# Shaping a minibinder for a DUF6692 protein

The surface this minibinder covers is mostly loops, where acidic side chains and lysines lie among hydrophobic patches, with tyrosines contributed by a loop and a strand. It belongs to the target, a DUF6692 domain-containing protein from Alphaproteobacteria.

Target sequence, possibly one domain of the protein: MARGHRLVWTLAAGVLAACGERERPDDDLAAIHAPEVARLVSANEALAGANIPVLDPATMNDAEIRRVLGSGPHCSFRYTAEGKPVLAVLWKESGAAADGTVKLNGDLVALTGTAAEGKLTLTAGAVQMILTPDAPLGSPPARGDERREADLEFAVGDKLRVGYRGYYACPE

Starting binder, helical and 75 residues long: MESFEEVLKRFYEALKEGVIFTNADIEVFGWSLENYLKEKGYMKLYRKLKSMSSDELKEFLRENAEKLVKKYVLQ

A model of the two together, with the target as the first chain:
Amino acid sequence: MARGHRLVWTLAAGVLAACGERERPDDDLAAIHAPEVARLVSANEALAGANIPVLDPATMNDAEIRRVLGSGPHCSFRYTAEGKPVLAVLWKESGAAADGTVKLNGDLVALTGTAAEGKLTLTAGAVQMILTPDAPLGSPPARGDERREADLEFAVGDKLRVGYRGYYACPE
Amino acid sequence: MESFEEVLKRFYEALKEGVIFTNADIEVFGWSLENYLKEKGYMKLYRKLKSMSSDELKEFLRENAEKLVKKYVLQ
Repeated sequence: MARGHRLVWTLAAGVLAACGERERPDDDLAAIHAPEVARLVSANEALAGANIPVLDPATMNDAEIRRVLGSGPHCSFRYTAEGKPVLAVLWKESGAAADGTVKLNGDLVALTGTAAEGKLTLTAGAVQMILTPDAPLGSPPARGDERREADLEFAVGDKLRVGYRGYYACPE
Repeated sequence: MESFEEVLKRFYEALKEGVIFTNADIEVFGWSLENYLKEKGYMKLYRKLKSMSSDELKEFLRENAEKLVKKYVLQ
């Protein structure tokens, strides 16, 4: 018992030191709620009660994108090079039309639209997203270290119009 | 290059002034914070923040910004 106690103590101390816990910056931080997969709703439902002047697309996880677009490959726009998608796009076979999804005010909204003149315009009710990649629209665009910068415009009727510079990528 | 302490201080002071952060703002701030944590070897917190959505990160920062400032800025 006493020998086993000392050995266990020693191993525990070694494990703590080996885990790189020297700073432990998160030891006293408050927990947050567990994430949920957002609901798919109409654009009108997503906008109801929203603070429109500061509304913008939120990041989506794979389960949320699959809920709207299915399990196939999809393209995405992200605010940062290594961030999560804030717009997901599933191109139709023609390459001239697409389905999309965005997360607004905590809810998923399905979008549809068409490509013309190097822009993809996706809409649902008052919601409009206009994606303009630097490279020509076409599937599949290059990925990897040939990162594709893009402009994204987000609008809610005539109440809001915001532009972003970010990254557009498709899987192979 | 702006340090993590400088970014965290500016974020905290904006929050005190009642600034409402968009998801785009939070993702850019989160990227800076994650890069700092990774560079300094705070890998447990790095992985935790990297797993968060923009909504989760907003909540995390609202709940913890004062503690983080006291720990890393006010020393």

Every structure and change in binding here is computed, not measured. Each variant makes one or more swaps in the running best, initially the starting binder.

## 1. Position 45

What happens with serine in place of Leu45, which rests on target Pro25 from the binder's third helix?

Result: Predicted binding is weaker. The binder shifts, and serine hydrogen-bonds to target Asp27 and Leu29, while binder Asn64 loses target Leu29 and Ala30. The new polar contacts apparently fail to repay those losses.

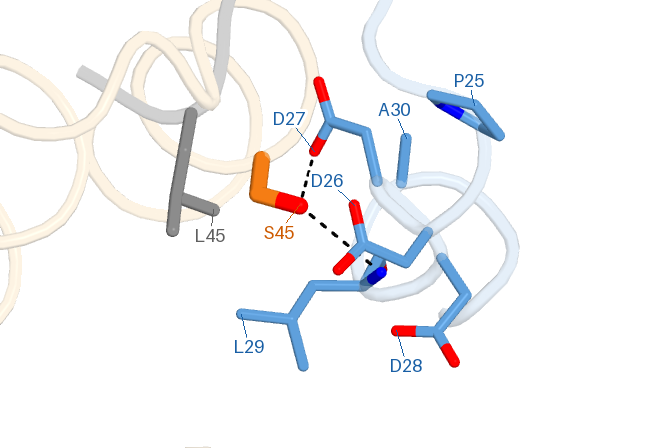
Serine (orange) in place of Leu45 (gray), with target residues including Pro25, Asp27 and Leu29 in blue. Throughout, dashed lines are the polar contacts of just the one model drawn; the description keeps to bonds found in a majority of the models.

## 2. Positions 44 and 53

Binder Lys44 forms a salt bridge with target Glu21, and binder Ser53 grazes target Thr59 and Lys84. What comes of arginine in place of Lys44 and histidine in place of Ser53?

Result: Predicted affinity decreases sharply. No reliable binding arrangement emerges, so neither swap can be singled out.

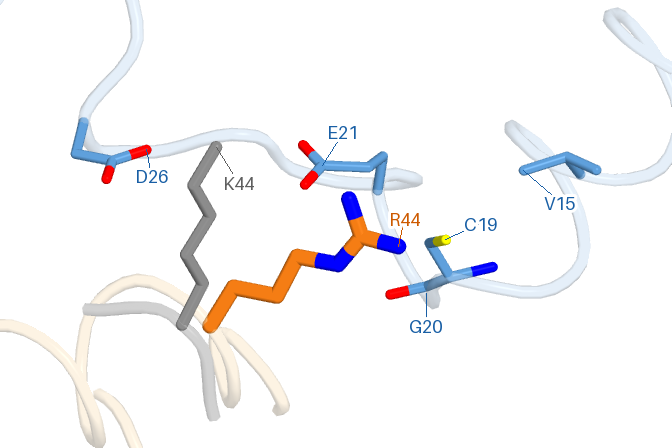
Arginine in place of Lys44, overlaid on the earlier pose, with target Glu21 and Asp26.

## 3. Position 23

In the binder's second helix, Asn23 hydrogen-bonds to target Asp56 and lies against Pro57 and Ala58. How does histidine in place of Asn23 fare?

Result: Predicted binding is stronger, making this the running best. Histidine keeps the backbone hydrogen bond and rests against all these target residues, but gives up asparagine's side-chain bonds. Its flat ring may fit this loop better.

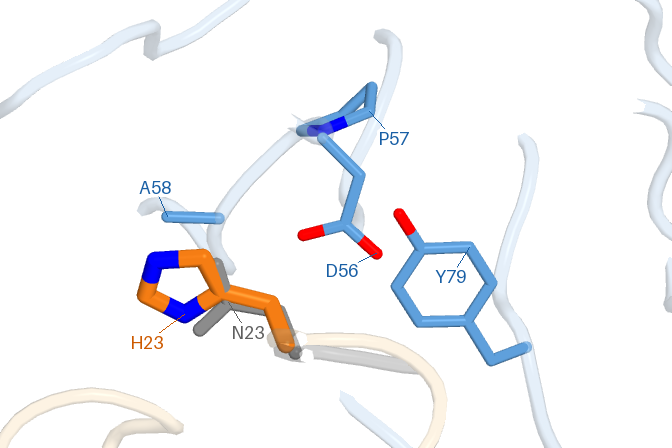
Histidine in place of Asn23, with target Asp56, Pro57 and Ala58.

## 4. Positions 22, 50 and 60

Binder Thr22 hydrogen-bonds to target Asp56, Lys50 pairs with target Glu82, and Phe60 covers target Leu29 and Ile32. What about aspartate in place of Thr22, arginine in place of Lys50 and tyrosine in place of Phe60?

Result: The predicted effect is strongly negative, with no dependable pose. Repulsion between the new aspartate and target Asp56 is one possible cause.

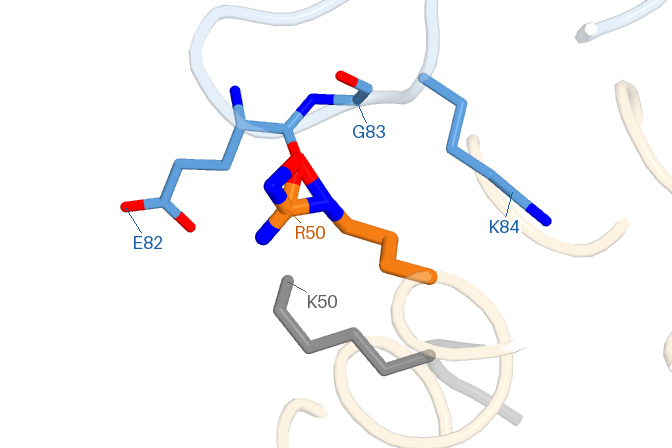
Arginine in place of Lys50, with target Glu82, Gly83 and Lys84.

## 5. Positions 50 and 64

Binder Lys50 holds target Glu82 and Lys84, while binder Asn64 hydrogen-bonds to the backbone of target Ala30. What follows from leucine in place of Lys50 and isoleucine in place of Asn64?

Result: The modelled interaction gets much weaker. The binder moves, its Ile64 landing on target Leu16 and its Asp55 leaving target Lys103. The replaced polar side chains probably help set its position.

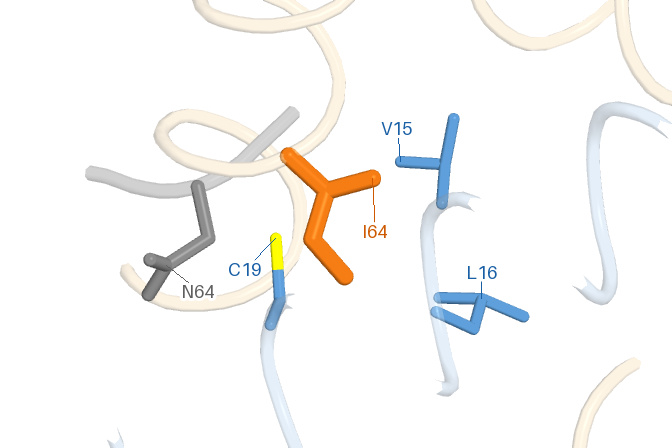
Isoleucine in place of Asn64, with the old binder overlaid on the new pose near target Val15, Leu16 and Cys19.

## 6. Positions 28, 63 and 71

Binder Val28 and Glu63 only brush target Thr80 and Ala30, respectively, and binder Lys71 leans on target Pro25. What do isoleucine in place of Val28, leucine in place of Glu63 and arginine in place of Lys71 do?

Result: Predicted affinity increases, and all three swaps are carried forward. Leu63 settles onto target Ala30. Arg71 forms a salt bridge with target Asp28, hydrogen-bonds to the backbone of target Pro25 and touches target Leu29. Ile28 stays marginal, so the two fourth-helix swaps seem likelier contributors, though neither is isolated.

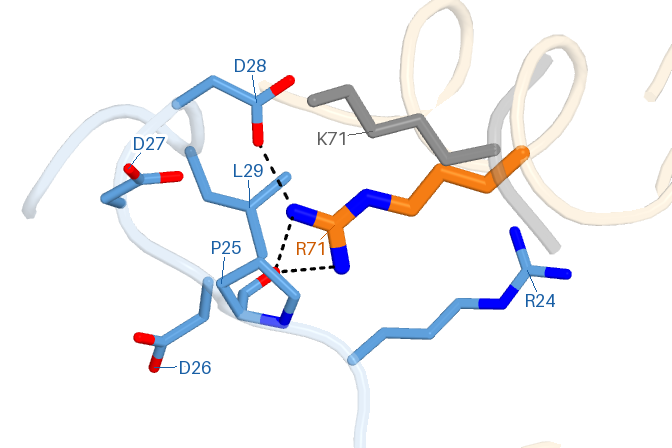
Arginine in place of Lys71, with the old binder overlaid on the new pose near target Pro25, Asp28 and Leu29.

## 7. Positions 27, 42 and 45

Binder Glu27 lies on target Thr59 and Tyr79, Tyr42 on target Arg22 and Arg24, and Leu45 now on target Leu29. How do arginine in place of Glu27, phenylalanine in place of Tyr42 and valine in place of Leu45 compare?

Result: Predicted binding is far weaker, and the binder cannot be placed reliably. The reversed charge, missing hydroxyl or shortened hydrophobic side chain could each contribute.

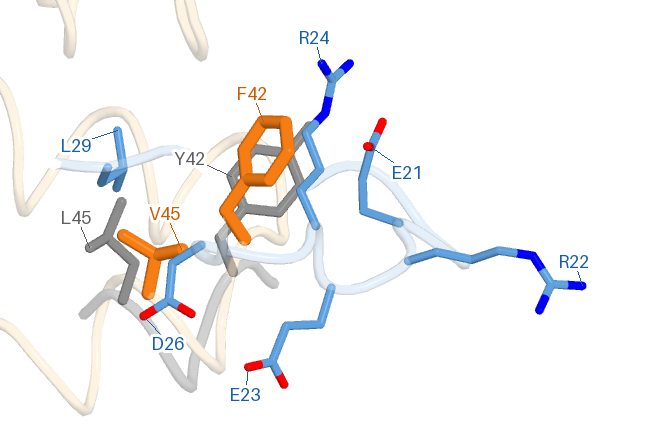
Phenylalanine in place of Tyr42 and valine in place of Leu45, overlaid on the earlier pose, with target Arg22, Arg24 and Leu29.

## 8. Position 56

What changes with glutamine in place of Glu56, a fourth-helix residue lying against target Ile32 and Pro35?

Result: Predicted affinity decreases greatly. Glutamine still touches target Ile32 and hydrogen-bonds to the backbone of Pro35, but binder Thr22 loses target Val54 and Asp56. That distant loss may outweigh the contacts gained.

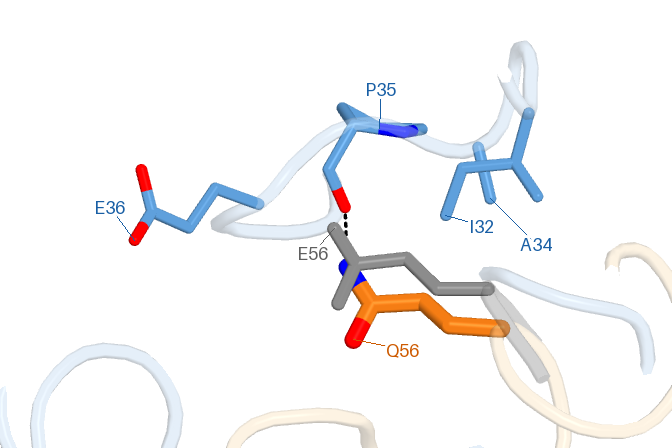
Glutamine in place of Glu56, with target Ile32 and Pro35.

## 9. Positions 22 and 67

Binder Thr22 contacts target Val54 and Asp56, and binder Lys67 contacts target Asp28 and Leu29. What is the effect of serine in place of Thr22 and glutamate in place of Lys67?

Result: The modelled interaction gets weaker. Serine, lacking threonine's methyl group, scarcely reaches target Asp56, and glutamate brings negative charge close to target Asp28. Either could be costly.

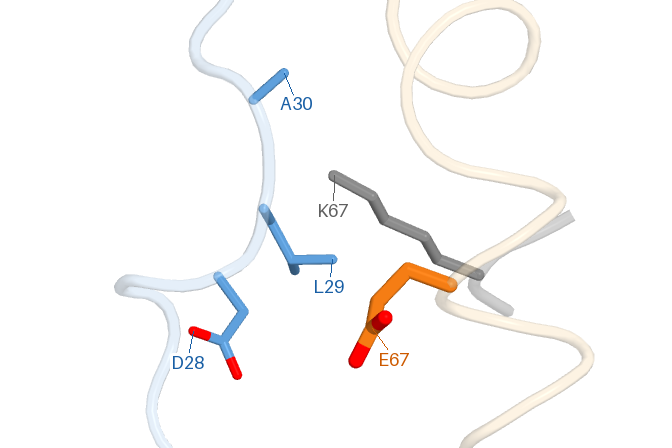
Glutamate in place of Lys67, with target Asp28 and Leu29.

## 10. Positions 27 and 44

Binder Glu27 rests on target Thr59 and Tyr79, while binder Lys44 now engages target Glu23 and Asp26. What happens with leucine in place of Glu27 and aspartate in place of Lys44?

Result: The predicted effect is large and negative. Leucine keeps the same neighbours, but aspartate finds no lasting partner and the binder shifts. An acid plausibly suits that acidic stretch of target poorly.

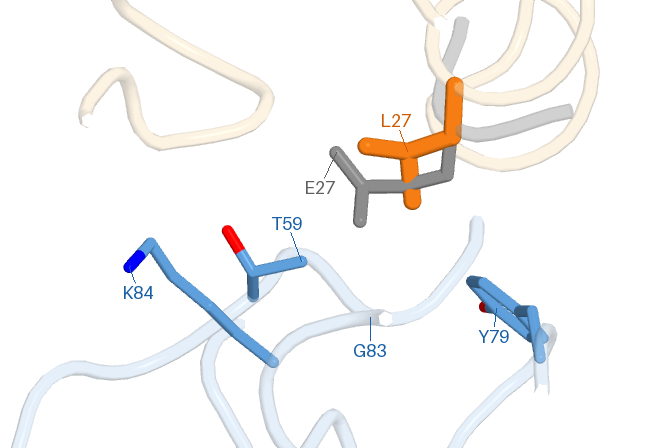
Leucine in place of Glu27, with target Thr59 and Tyr79.

## 11. Positions 23 and 40

Binder His23 sits on target Asp56, Pro57 and Ala58, whereas binder Lys40 has no regular target partner. What about leucine in place of His23 and glutamate in place of Lys40?

Result: Predicted binding is much weaker, with no trustworthy pose. Losing the ring may matter, as may adding negative charge against an acid-rich surface.

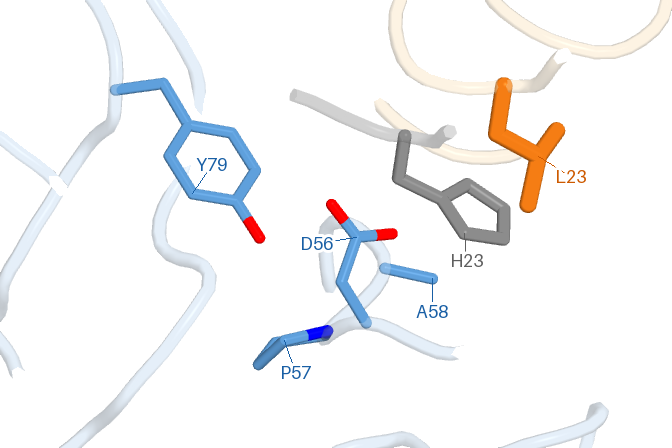
Leucine in place of His23, overlaid on the earlier pose, with target Asp56, Pro57 and Ala58.

## 12. Position 52

What comes of proline in place of Met52, a binder loop residue that touches target Ile32?

Result: Predicted affinity decreases steeply. The contact with target Ile32 disappears and the binder repositions. Proline probably lacks methionine's reach and may constrain the loop.

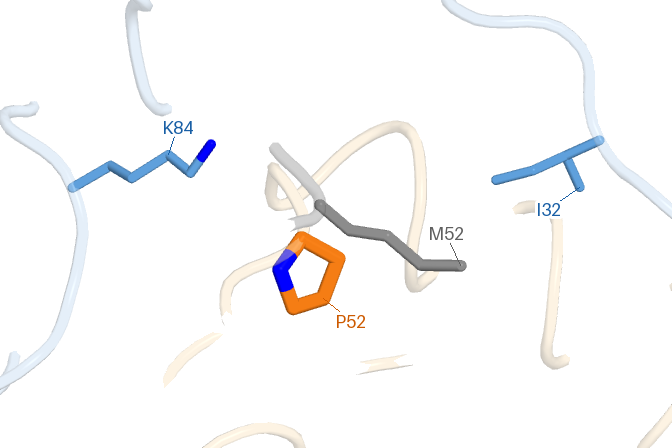
Proline in place of Met52, with target Ile32 and Lys84.

## 13. Position 25

How does isoleucine in place of Asp25 fare, at a second-helix position with no persistent target contact?

Result: The modelled interaction gets far weaker. Isoleucine has no lasting contact either, and binder Lys44 loses its salt bridge to target Asp26. The contacts do not explain so large a change.

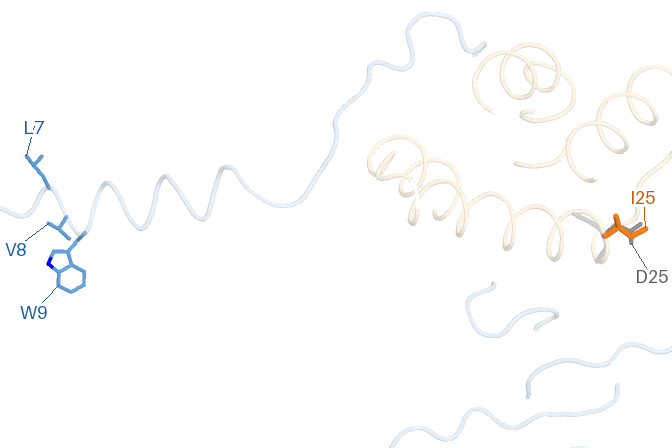
Isoleucine in place of Asp25, with target Leu7, Val8 and Trp9.

## 14. Positions 10 and 23

Binder Arg10, in the first helix, has no stable target contact, while His23 lies along target Asp56 to Ala58. What do methionine in place of Arg10 and tryptophan in place of His23 do?

Result: The predicted effect is strongly negative, leaving the pose uncertain. Tryptophan may be too bulky here, though the other swap could contribute.

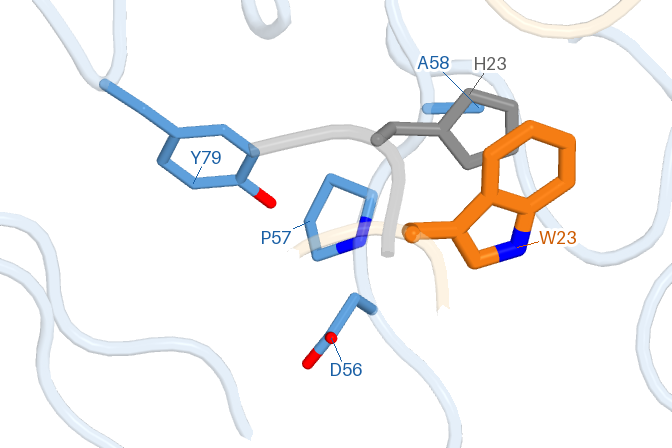
Tryptophan in place of His23, with target Asp56, Pro57 and Ala58.

## 15. Positions 28, 43 and 71

Binder Ile28 and Met43 skim target Thr80 and Glu23, respectively, and binder Arg71 pairs with target Asp28. What follows from arginine in place of Ile28, leucine in place of Met43 and lysine in place of Arg71?

Result: Predicted binding is weaker. None of the new side chains engages the target firmly, and the salt bridge to target Asp28 goes. This suggests, without proving, that arginine's broad charged tip is useful at position 71.

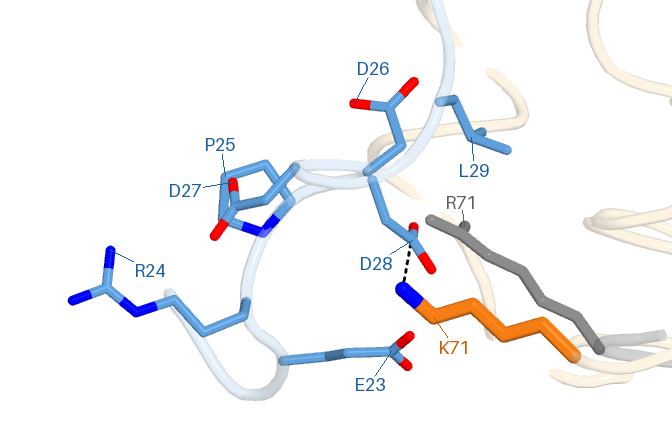
Lysine in place of Arg71, with target Pro25, Asp28 and Leu29.

## 16. Positions 10 and 56

Binder Arg10 lacks a regular target partner, and binder Glu56 touches target Ile32 and Pro35. What changes with lysine in place of Arg10 and tryptophan in place of Glu56?

Result: Predicted affinity decreases sharply. Tryptophan adds contact with target Ala34, but binder Thr22 loses its packing on target Val54 and its hydrogen bond to Asp56. As with glutamine, replacing Glu56 may unsettle that distant site.

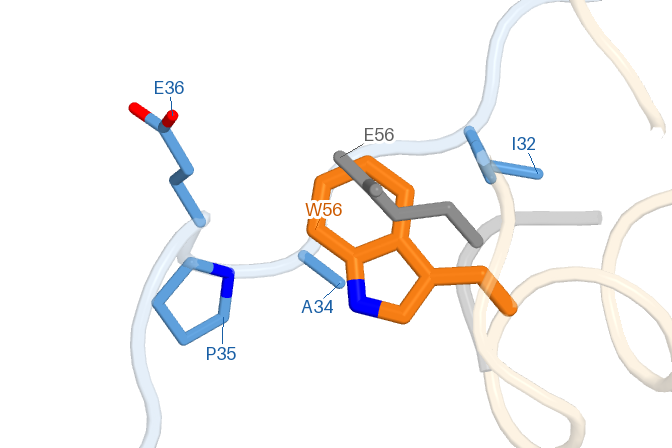
Tryptophan in place of Glu56, with target Ile32, Ala34 and Pro35.

## 17. Positions 42 and 55

Binder Tyr42 contacts target Arg22 and Arg24, and binder Asp55 forms a salt bridge with target Lys103. What happens with aspartate in place of Tyr42 and glutamate in place of Asp55?

Result: The modelled interaction gets stronger, and both swaps are kept. Asp42 has no lasting target contact, while Glu55 retains the salt bridge and also lies against target Ala58 and Lys103. Its extra length may help, but the two swaps are not tested apart.

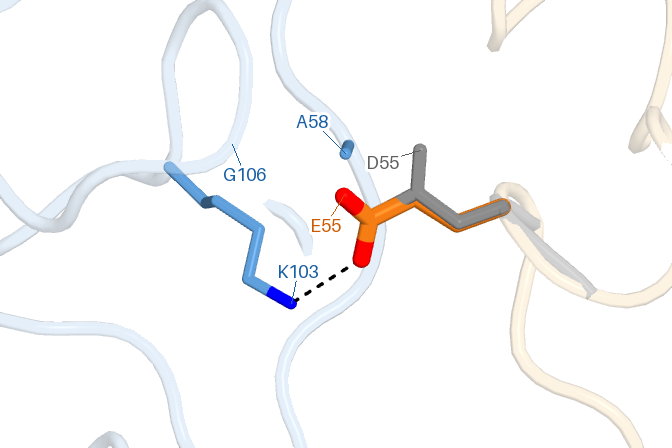
Glutamate in place of Asp55, with target Ala58, Lys103 and Gly106.

## What does this target want from a binder?

The best design overall is variant 17, with far stronger predicted binding than the start. It carries His23, Ile28, Asp42, Glu55, Leu63 and Arg71.

Final sequence: MESFEEVLKRFYEALKEGVIFTHADIEIFGWSLENYLKEKGDMKLYRKLKSMSSEELKEFLRLNAEKLVKRYVLQ

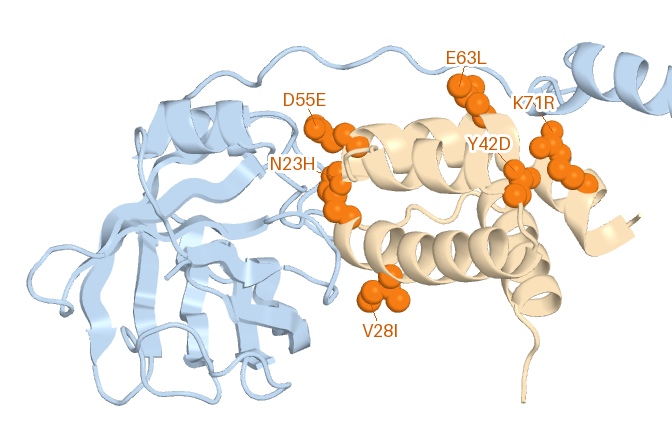
The final complex, with the target pale blue, the binder pale orange and side chains that differ from the start as orange spheres.

Around target Asp56, the predictions favor binder threonine at 22 and histidine at 23, combining hydrogen bonds with close packing, while binder Ala24 lies against target Tyr79 and Tyr164. Over target Leu29, Ala30 and Ile32, they favor hydrophobic side chains with enough reach: binder Leu45, Met52, Phe60 and Leu63. Complementary charges complete the interface, with binder Lys50 meeting target Glu82, Glu55 meeting target Lys103, and Lys67 and Arg71 lying beside target Asp28.

The predictions also favor keeping binder Asp25 and Glu56, although neither forms a salt bridge with the target. They disfavor serine at 45 and proline at 52. Less certainly, since these swaps come in groups, they disfavor acids at 22, 44 or 67 and leucine or tryptophan at 23. A new local contact often fails to improve predicted binding when established contacts elsewhere are lost.